# An antibody Fv against a GreA/GreB N-terminal domain protein

The target is a transcription elongation factor GreA/GreB N-terminal domain-containing protein from the Microgenomates group.

Target sequence: MNKNVKQEKLKLWKKQQAELEEQLSLAMVKKGEAAQEGDLRENAKYQDAAEQADLLSARLNNIQKMIKELEQNG

Starting Fv, with heavy (H:) and light (L:) chains each numbered sequentially: VH: QVQLVQSGAEVKKPGASVKVSCKASGYTFTDDHINWVRQAPGQGLEWMGNINPKNGKTNYNEKFKNRVTMTRDTSTSTVYMELSSLRSEDTAVYYCARLGVGGFDYWGQGTLVTVSS VL: DIVMTQSPDSLAVSLGERATINCKSSQSLLNDVIQYNFLTWYQQKPGQPPKLLIYWDSIRESGVPDRFSGSGSGTDFTLTISSLQAEDVAVYYCQNEYRYPLTFGGGTKVEIK

The predicted pose of the binder on its target:
Amino acid sequence: MNKNVKQEKLKLWKKQQAELEEQLSLAMVKKGEAAQEGDLRENAKYQDAAEQADLLSARLNNIQKMIKELEQNG
Amino acid sequence: QVQLVQSGAEVKKPGASVKVSCKASGYTFTDDHINWVRQAPGQGLEWMGNINPKNGKTNYNEKFKNRVTMTRDTSTSTVYMELSSLRSEDTAVYYCARLGVGGFDYWGQGTLVTVSS
Amino acid sequence: DIVMTQSPDSLAVSLGERATINCKSSQSLLNDVIQYNFLTWYQQKPGQPPKLLIYWDSIRESGVPDRFSGSGSGTDFTLTISSLQAEDVAVYYCQNEYRYPLTFGGGTKVEIK
């Protein structure tokens, strides 16, 4: 892989990683807050936060793996 | 080279069940959600659900919740989708697809399931 | 469920001309913290599985030609092919990836005029 192309991909993916980490952190906070209220009115907020956390966590895991592979593969 | 290889075509009668397999290779199997998407002849794409191979947790489209079961076998790097109580409108190509950073970045070749009396 | 509505159902465009495909979501796909729309575009040719083109509304997947671009604003999204090539004849699908179920649009068939 061309060194400039590799560096540009790493820069993009590390930016996306940081953005996903921030989103996941917020989703986990919302999930925890919704779980603490514990009534039927807050059940939809918990479900929404849990679904977002699942999706974001999967995406974050994938981008972390791609960064690791690119750094090792050269 | 990531690959998802699916089991072969199936012909079923109404009321039967079908179980389609999807074997993953070229990456760490437990890292990525596997999604199932079907496409009836001449029709669009319909998301059925997914499974996290790490822990087996599933998310199903409510449309299929009572008829679909997704499982995985980490020792063979394989996910399965079973659809029960088949009807003629279940005739479709069934795809497995890996969730990437965004979008489904790798797809299996598809498995045609034909339901006819 | 988020309903994804594509328009037009089919589109005929001369070689080298611009093709524009629209997709509307029934709810916003925008994450208000990081300003990305979780919308994905796929290309599908007959007898083949879909191929990922664009994710997060505007980010082109590796290996996708730069004549493909995406843009959008929460609920209104556009896939543009700036100069249609013969190999671009396909059906194009948008997909909600913001929340489950991960629903698809109905598809837009692109043909050469």

All structures and outcomes here are computed, so every verdict rests on a model's score rather than an experiment.

## CDR-L3 and target residues 48 to 55

The first substitution is L:Tyr100→Gly. In the parent, the best design so far, this tyrosine packs against Glu51 and Leu55 and hydrogen-bonds to Asp54 (unprefixed residues are the target's). Predicted affinity decreases. The model cannot place the mutant confidently, plausibly because glycine offers neither a packing surface nor a side-chain donor.

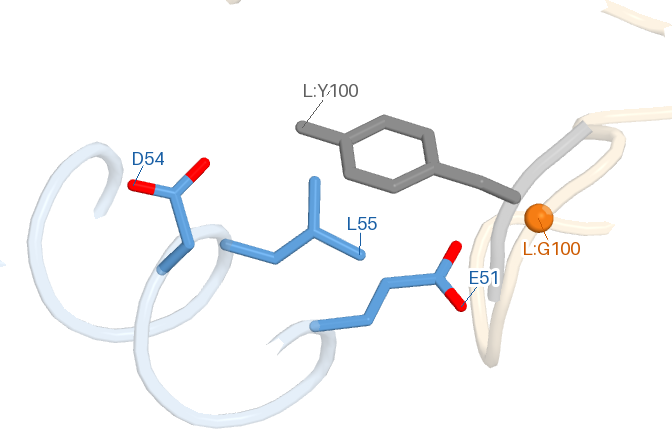
L:Tyr100→Gly beside Glu51, Asp54 and Leu55, with the old side chain gray, the new residue orange and the target's residues blue. Throughout, dashed lines are the polar contacts of just the one model drawn; the text goes by what most predictions agree on, which may be fewer bonds.

L:Tyr100→Trp puts a larger ring in place of the one touching those three residues. The mutant is a poorer predicted binder. Its position is also uncertain, suggesting that aromatic character alone is insufficient.

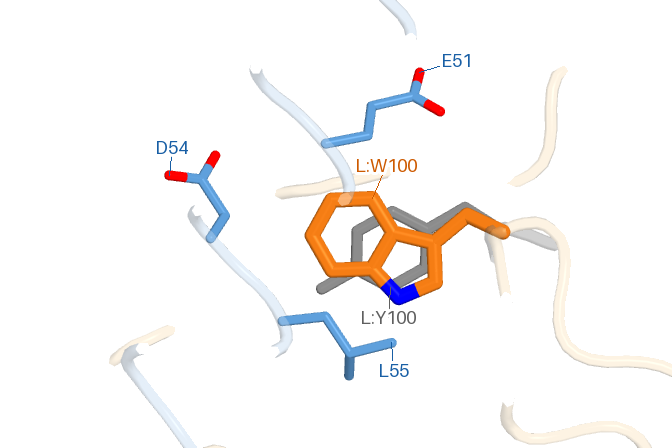
L:Tyr100→Trp with target Glu51, Asp54 and Leu55.

L:Tyr100→Thr offers the same site a hydroxyl on a short, branched side chain. It is inferior by the score. No reliable arrangement emerges, and the hydroxyl probably falls short of Asp54.

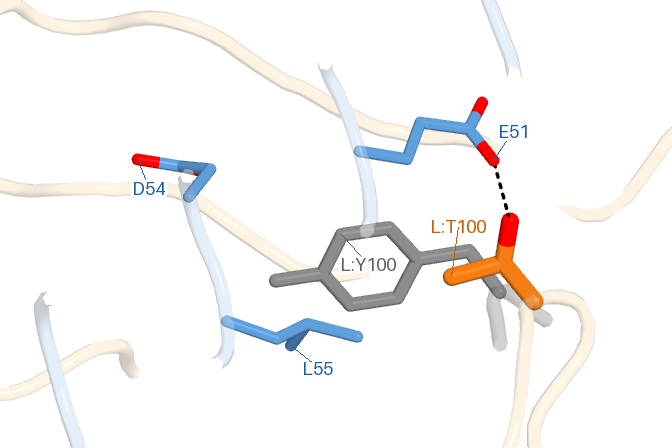
L:Tyr100→Thr with target Glu51, Asp54 and Leu55.

L:Tyr100→Asn exchanges the ring lying on Glu51 and Leu55 for a small amide. This is predicted to weaken binding. The docking is again unsettled; an amide can donate hydrogen bonds but would cover leucine poorly.

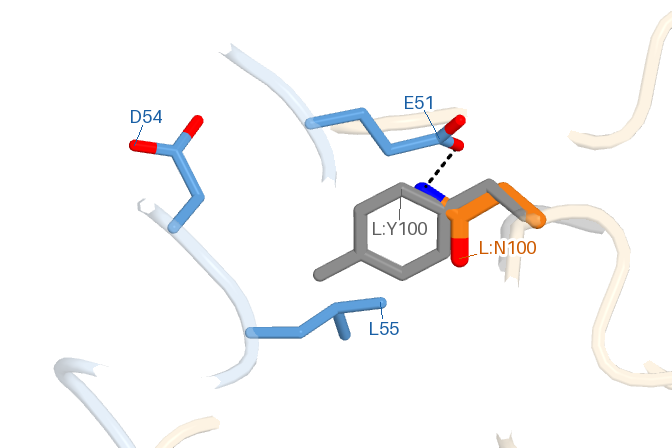
L:Tyr100→Asn with target Glu51, Asp54 and Leu55.

L:Tyr100→Gln replaces Asp54's partner with a longer amide. By the model, it is less likely to bind, so the tyrosine stays. This complex too is poorly defined. The series suggests that the site needs both a flat ring and a precisely placed donor.

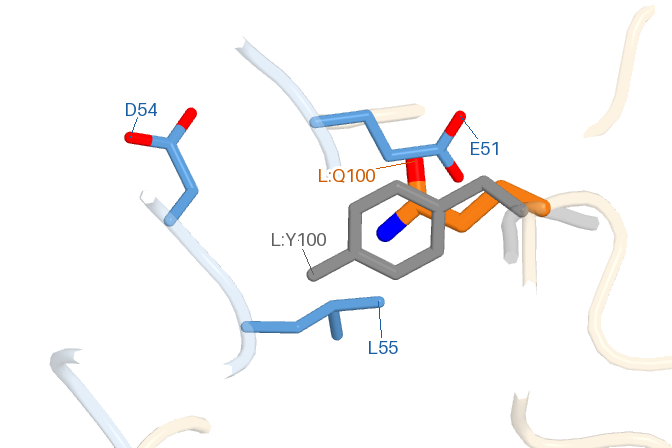
L:Tyr100→Gln with target Glu51, Asp54 and Leu55.

Next door, L:Arg99→His alters a residue that forms a salt bridge with Asp48. Predicted affinity is about the same, and arginine is kept. Histidine hydrogen-bonds to Asp48 and Gln52 and packs against Gln52, while H:Val101 gains a backbone hydrogen bond to Arg59. These contacts may offset the lost bridge.

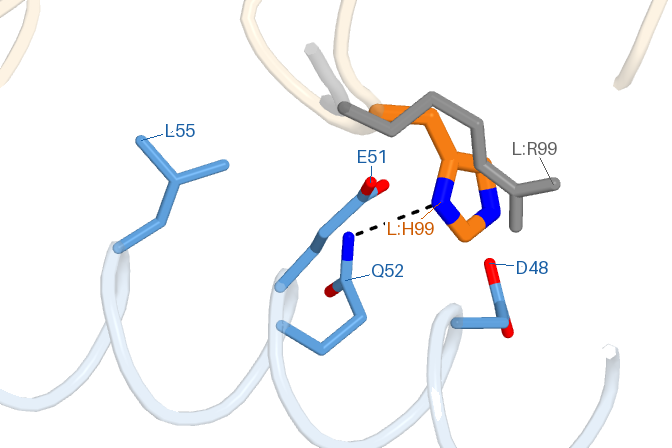
L:Arg99→His with target Asp48, Glu51, Gln52 and Leu55.

## The light chain along target residues 13 to 26

L:Tyr55→Lys changes a framework residue that only grazes Trp13 and Gln16. The mutant scores level with the parent and is set aside. Lysine finds no lasting partner, and the tyrosine's faint contacts apparently matter little.

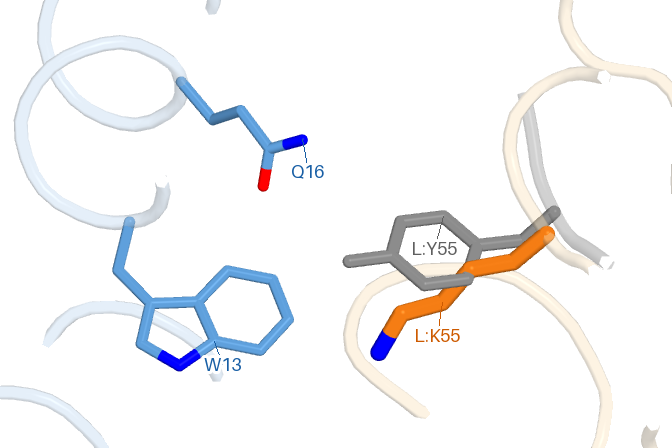
L:Tyr55→Lys with target Trp13 and Gln16.

In CDR-L1, L:Val33→Ile adds one carbon to a side chain resting on Glu22 and Leu26. The mutant is superior by the score and becomes the parent. Isoleucine touches the same two residues, so it may simply fit more snugly against the leucine and the nonpolar stem of the glutamate.

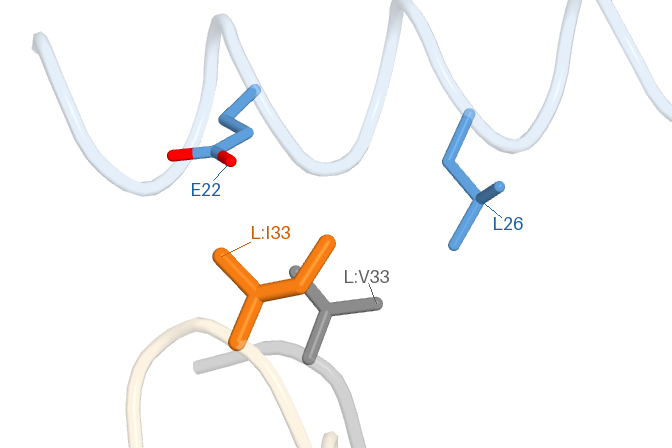
L:Val33→Ile with target Glu22 and Leu26.

L:Trp56→Leu, in CDR-L2, replaces an indole that packs against Gln16 and Leu20. Predicted affinity falls, and tryptophan is retained. Leucine merely brushes Gln16, and L:Ile34 loses its packing on Gln23. The broad ring probably spans a stretch of helix that leucine cannot cover.

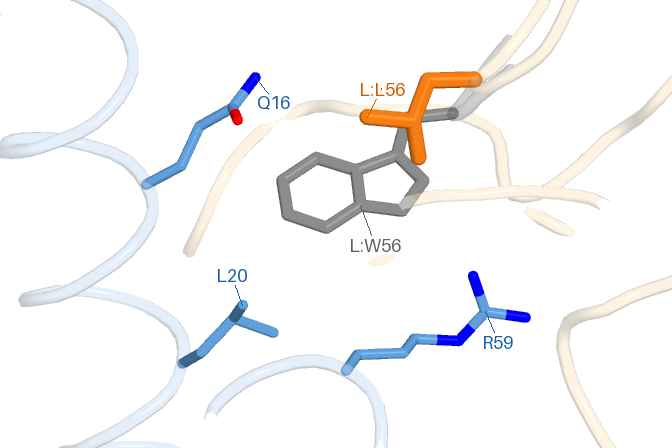
L:Trp56→Leu with target Gln16, Leu20 and Arg59.

## CDR-H1 and CDR-L1

H:Asp31→Thr removes a negative charge. In the parent, the aspartate packs against Lys65, forms a salt bridge with it, and makes a backbone hydrogen bond to Asn61. The score is essentially unchanged, so aspartate remains. Threonine hydrogen-bonds to Lys65, which suggests that a neutral polar partner serves about as well.

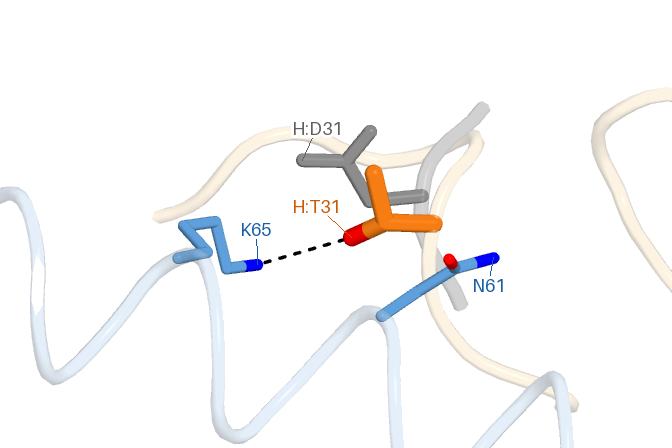
H:Asp31→Thr with target Asn61 and Lys65.

L:Tyr36→Trp enlarges a ring lying against Glu19. The mutant is an equally good predicted binder and is not adopted. Tryptophan keeps the packing and adds a hydrogen bond to Glu19. Such a bond may gain little if it only replaces one to water.

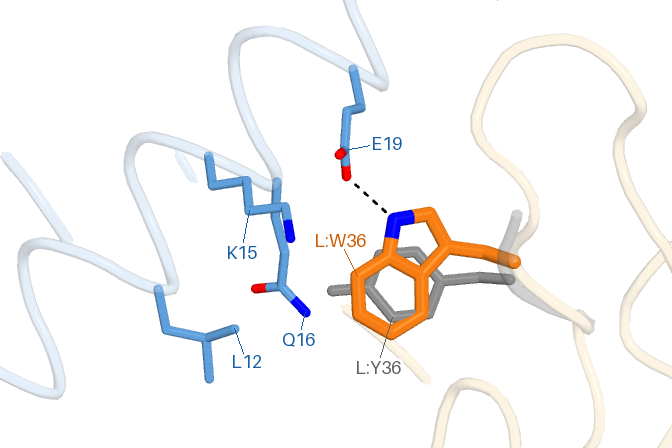
L:Tyr36→Trp with target Leu12, Lys15, Gln16 and Glu19.

L:Ile34→Gly deletes a side chain that packs against Glu19 and Gln23. The substitution is predicted to strengthen binding and joins L:Ile33 in the parent. Glycine scarcely reaches Gln23, and L:Asn31 loses its hydrogen bond to that residue, so the contacts do not explain the gain. Glycine might relieve crowding or let the loop adopt a more comfortable shape.

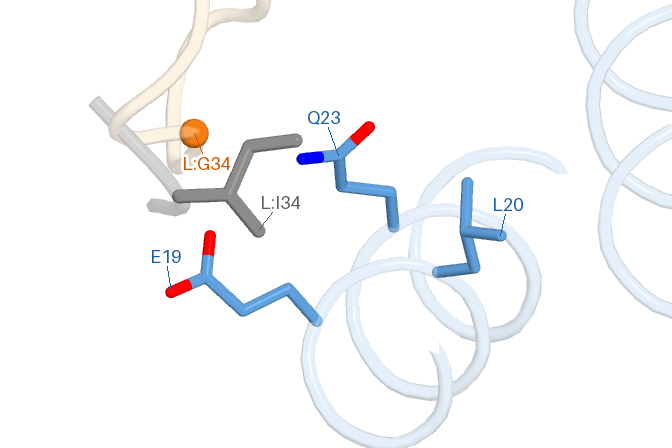
L:Ile34→Gly with target Glu19, Leu20 and Gln23.

H:Tyr27→Phe takes the hydroxyl off a residue in marginal contact with Lys65. The model finds the mutant about as likely to bind, and the parent stands. Phenylalanine makes no consistent target contact, although H:Asp31 now packs against Asn61. The hydroxyl seems dispensable.

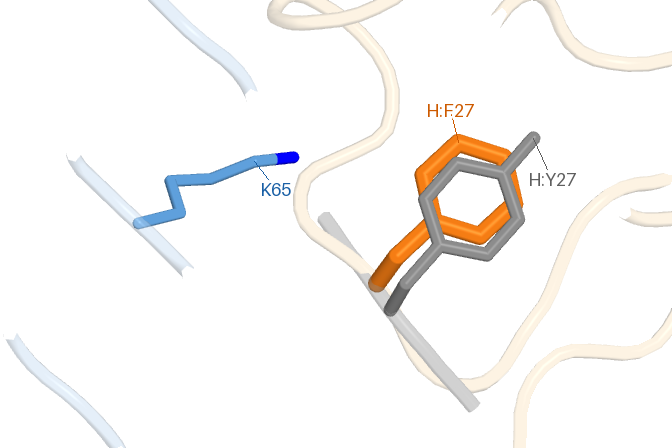
H:Tyr27→Phe with target Lys65.

## CDR-H3 and target residues 59 to 66

H:Arg98→Ile removes a positive charge lying close to the similarly charged Lys65. Predicted affinity holds steady, and arginine stays. Isoleucine has no persistent contact with the target. Either the repulsion is mild, or relieving it is balanced by some other cost.

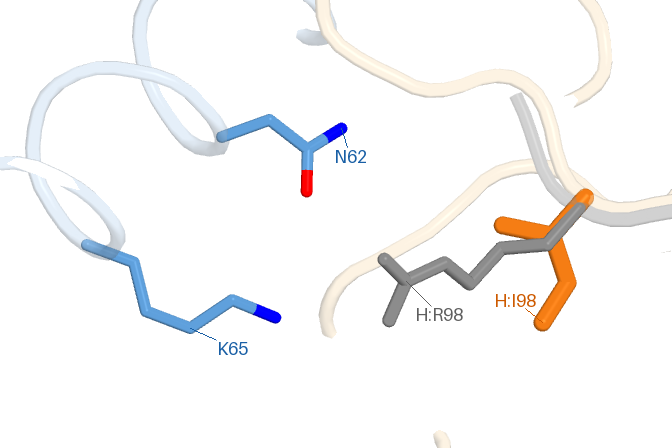
H:Arg98→Ile with target Asn62 and Lys65.

H:Val101→His changes a residue that packs against Asn62, Ile63 and Met66 and makes a backbone hydrogen bond to Arg59. The mutant is a better predicted binder and is carried forward. Histidine gives up Met66 and the bond to Arg59, but packs against Arg59, Asn62 and Ile63 and hydrogen-bonds to Asn62 through both backbone and side chain. Elsewhere, L:Phe38 gains packing on Leu20, and L:Leu102 on Leu55. A ring with polar nitrogens probably suits this mixed polar and nonpolar patch better than valine does.

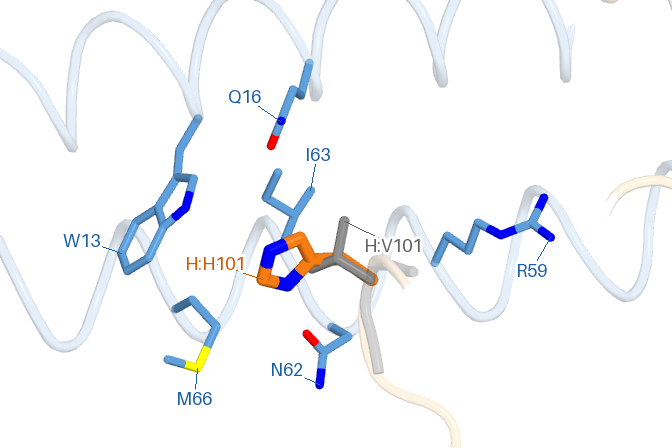
H:Val101→His with target Trp13, Gln16, Arg59, Asn62, Ile63 and Met66.

## The whole interface

The best design combines L:Val33→Ile, L:Ile34→Gly and H:Val101→His. It is far superior to the starting Fv by the score, and its interface is modelled with confidence.

Final sequence: VH: QVQLVQSGAEVKKPGASVKVSCKASGYTFTDDHINWVRQAPGQGLEWMGNINPKNGKTNYNEKFKNRVTMTRDTSTSTVYMELSSLRSEDTAVYYCARLGHGGFDYWGQGTLVTVSS VL: DIVMTQSPDSLAVSLGERATINCKSSQSLLNDIGQYNFLTWYQQKPGQPPKLLIYWDSIRESGVPDRFSGSGSGTDFTLTISSLQAEDVAVYYCQNEYRYPLTFGGGTKVEIK

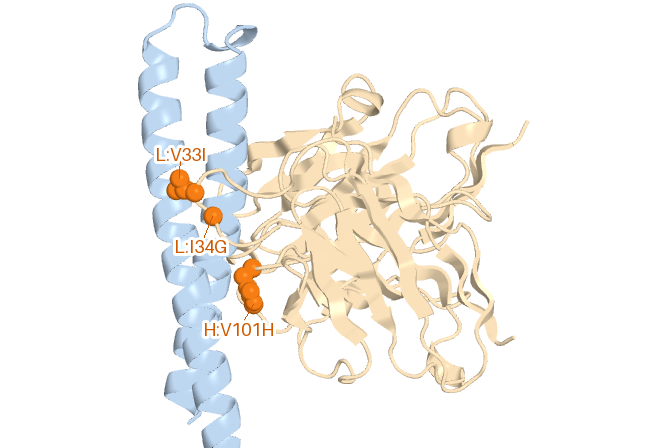
The final complex, with the target pale blue, the binder pale orange and the side chains that differ from the start as orange spheres.

On this helical surface, the predictions favor rings at three positions: tyrosine at L:100 to cover Glu51 and Leu55 and bond to Asp54, tryptophan at L:56 across Gln16 and Leu20, and histidine at H:101 to pack while bonding to Asn62. In CDR-L1, they favor isoleucine at L:33 against Glu22 and Leu26, with glycine beside it at L:34.

The modelled interface also uses hydrogen bonds from H:His33 and H:Asn59 to Asp54 and from H:Asp32 to Asn62, though these positions are untested. Neutral hydrogen-bonding residues can stand in for the charges at L:99 and H:31, and the substitutions tried at L:36, L:55, H:27 and H:98 make little difference.

The predictions argue against replacing L:Tyr100, even with a larger ring, or shrinking L:Trp56. They also caution against judging a design by its contacts alone, since an added hydrogen bond can leave predicted affinity unchanged and a deleted side chain can raise it.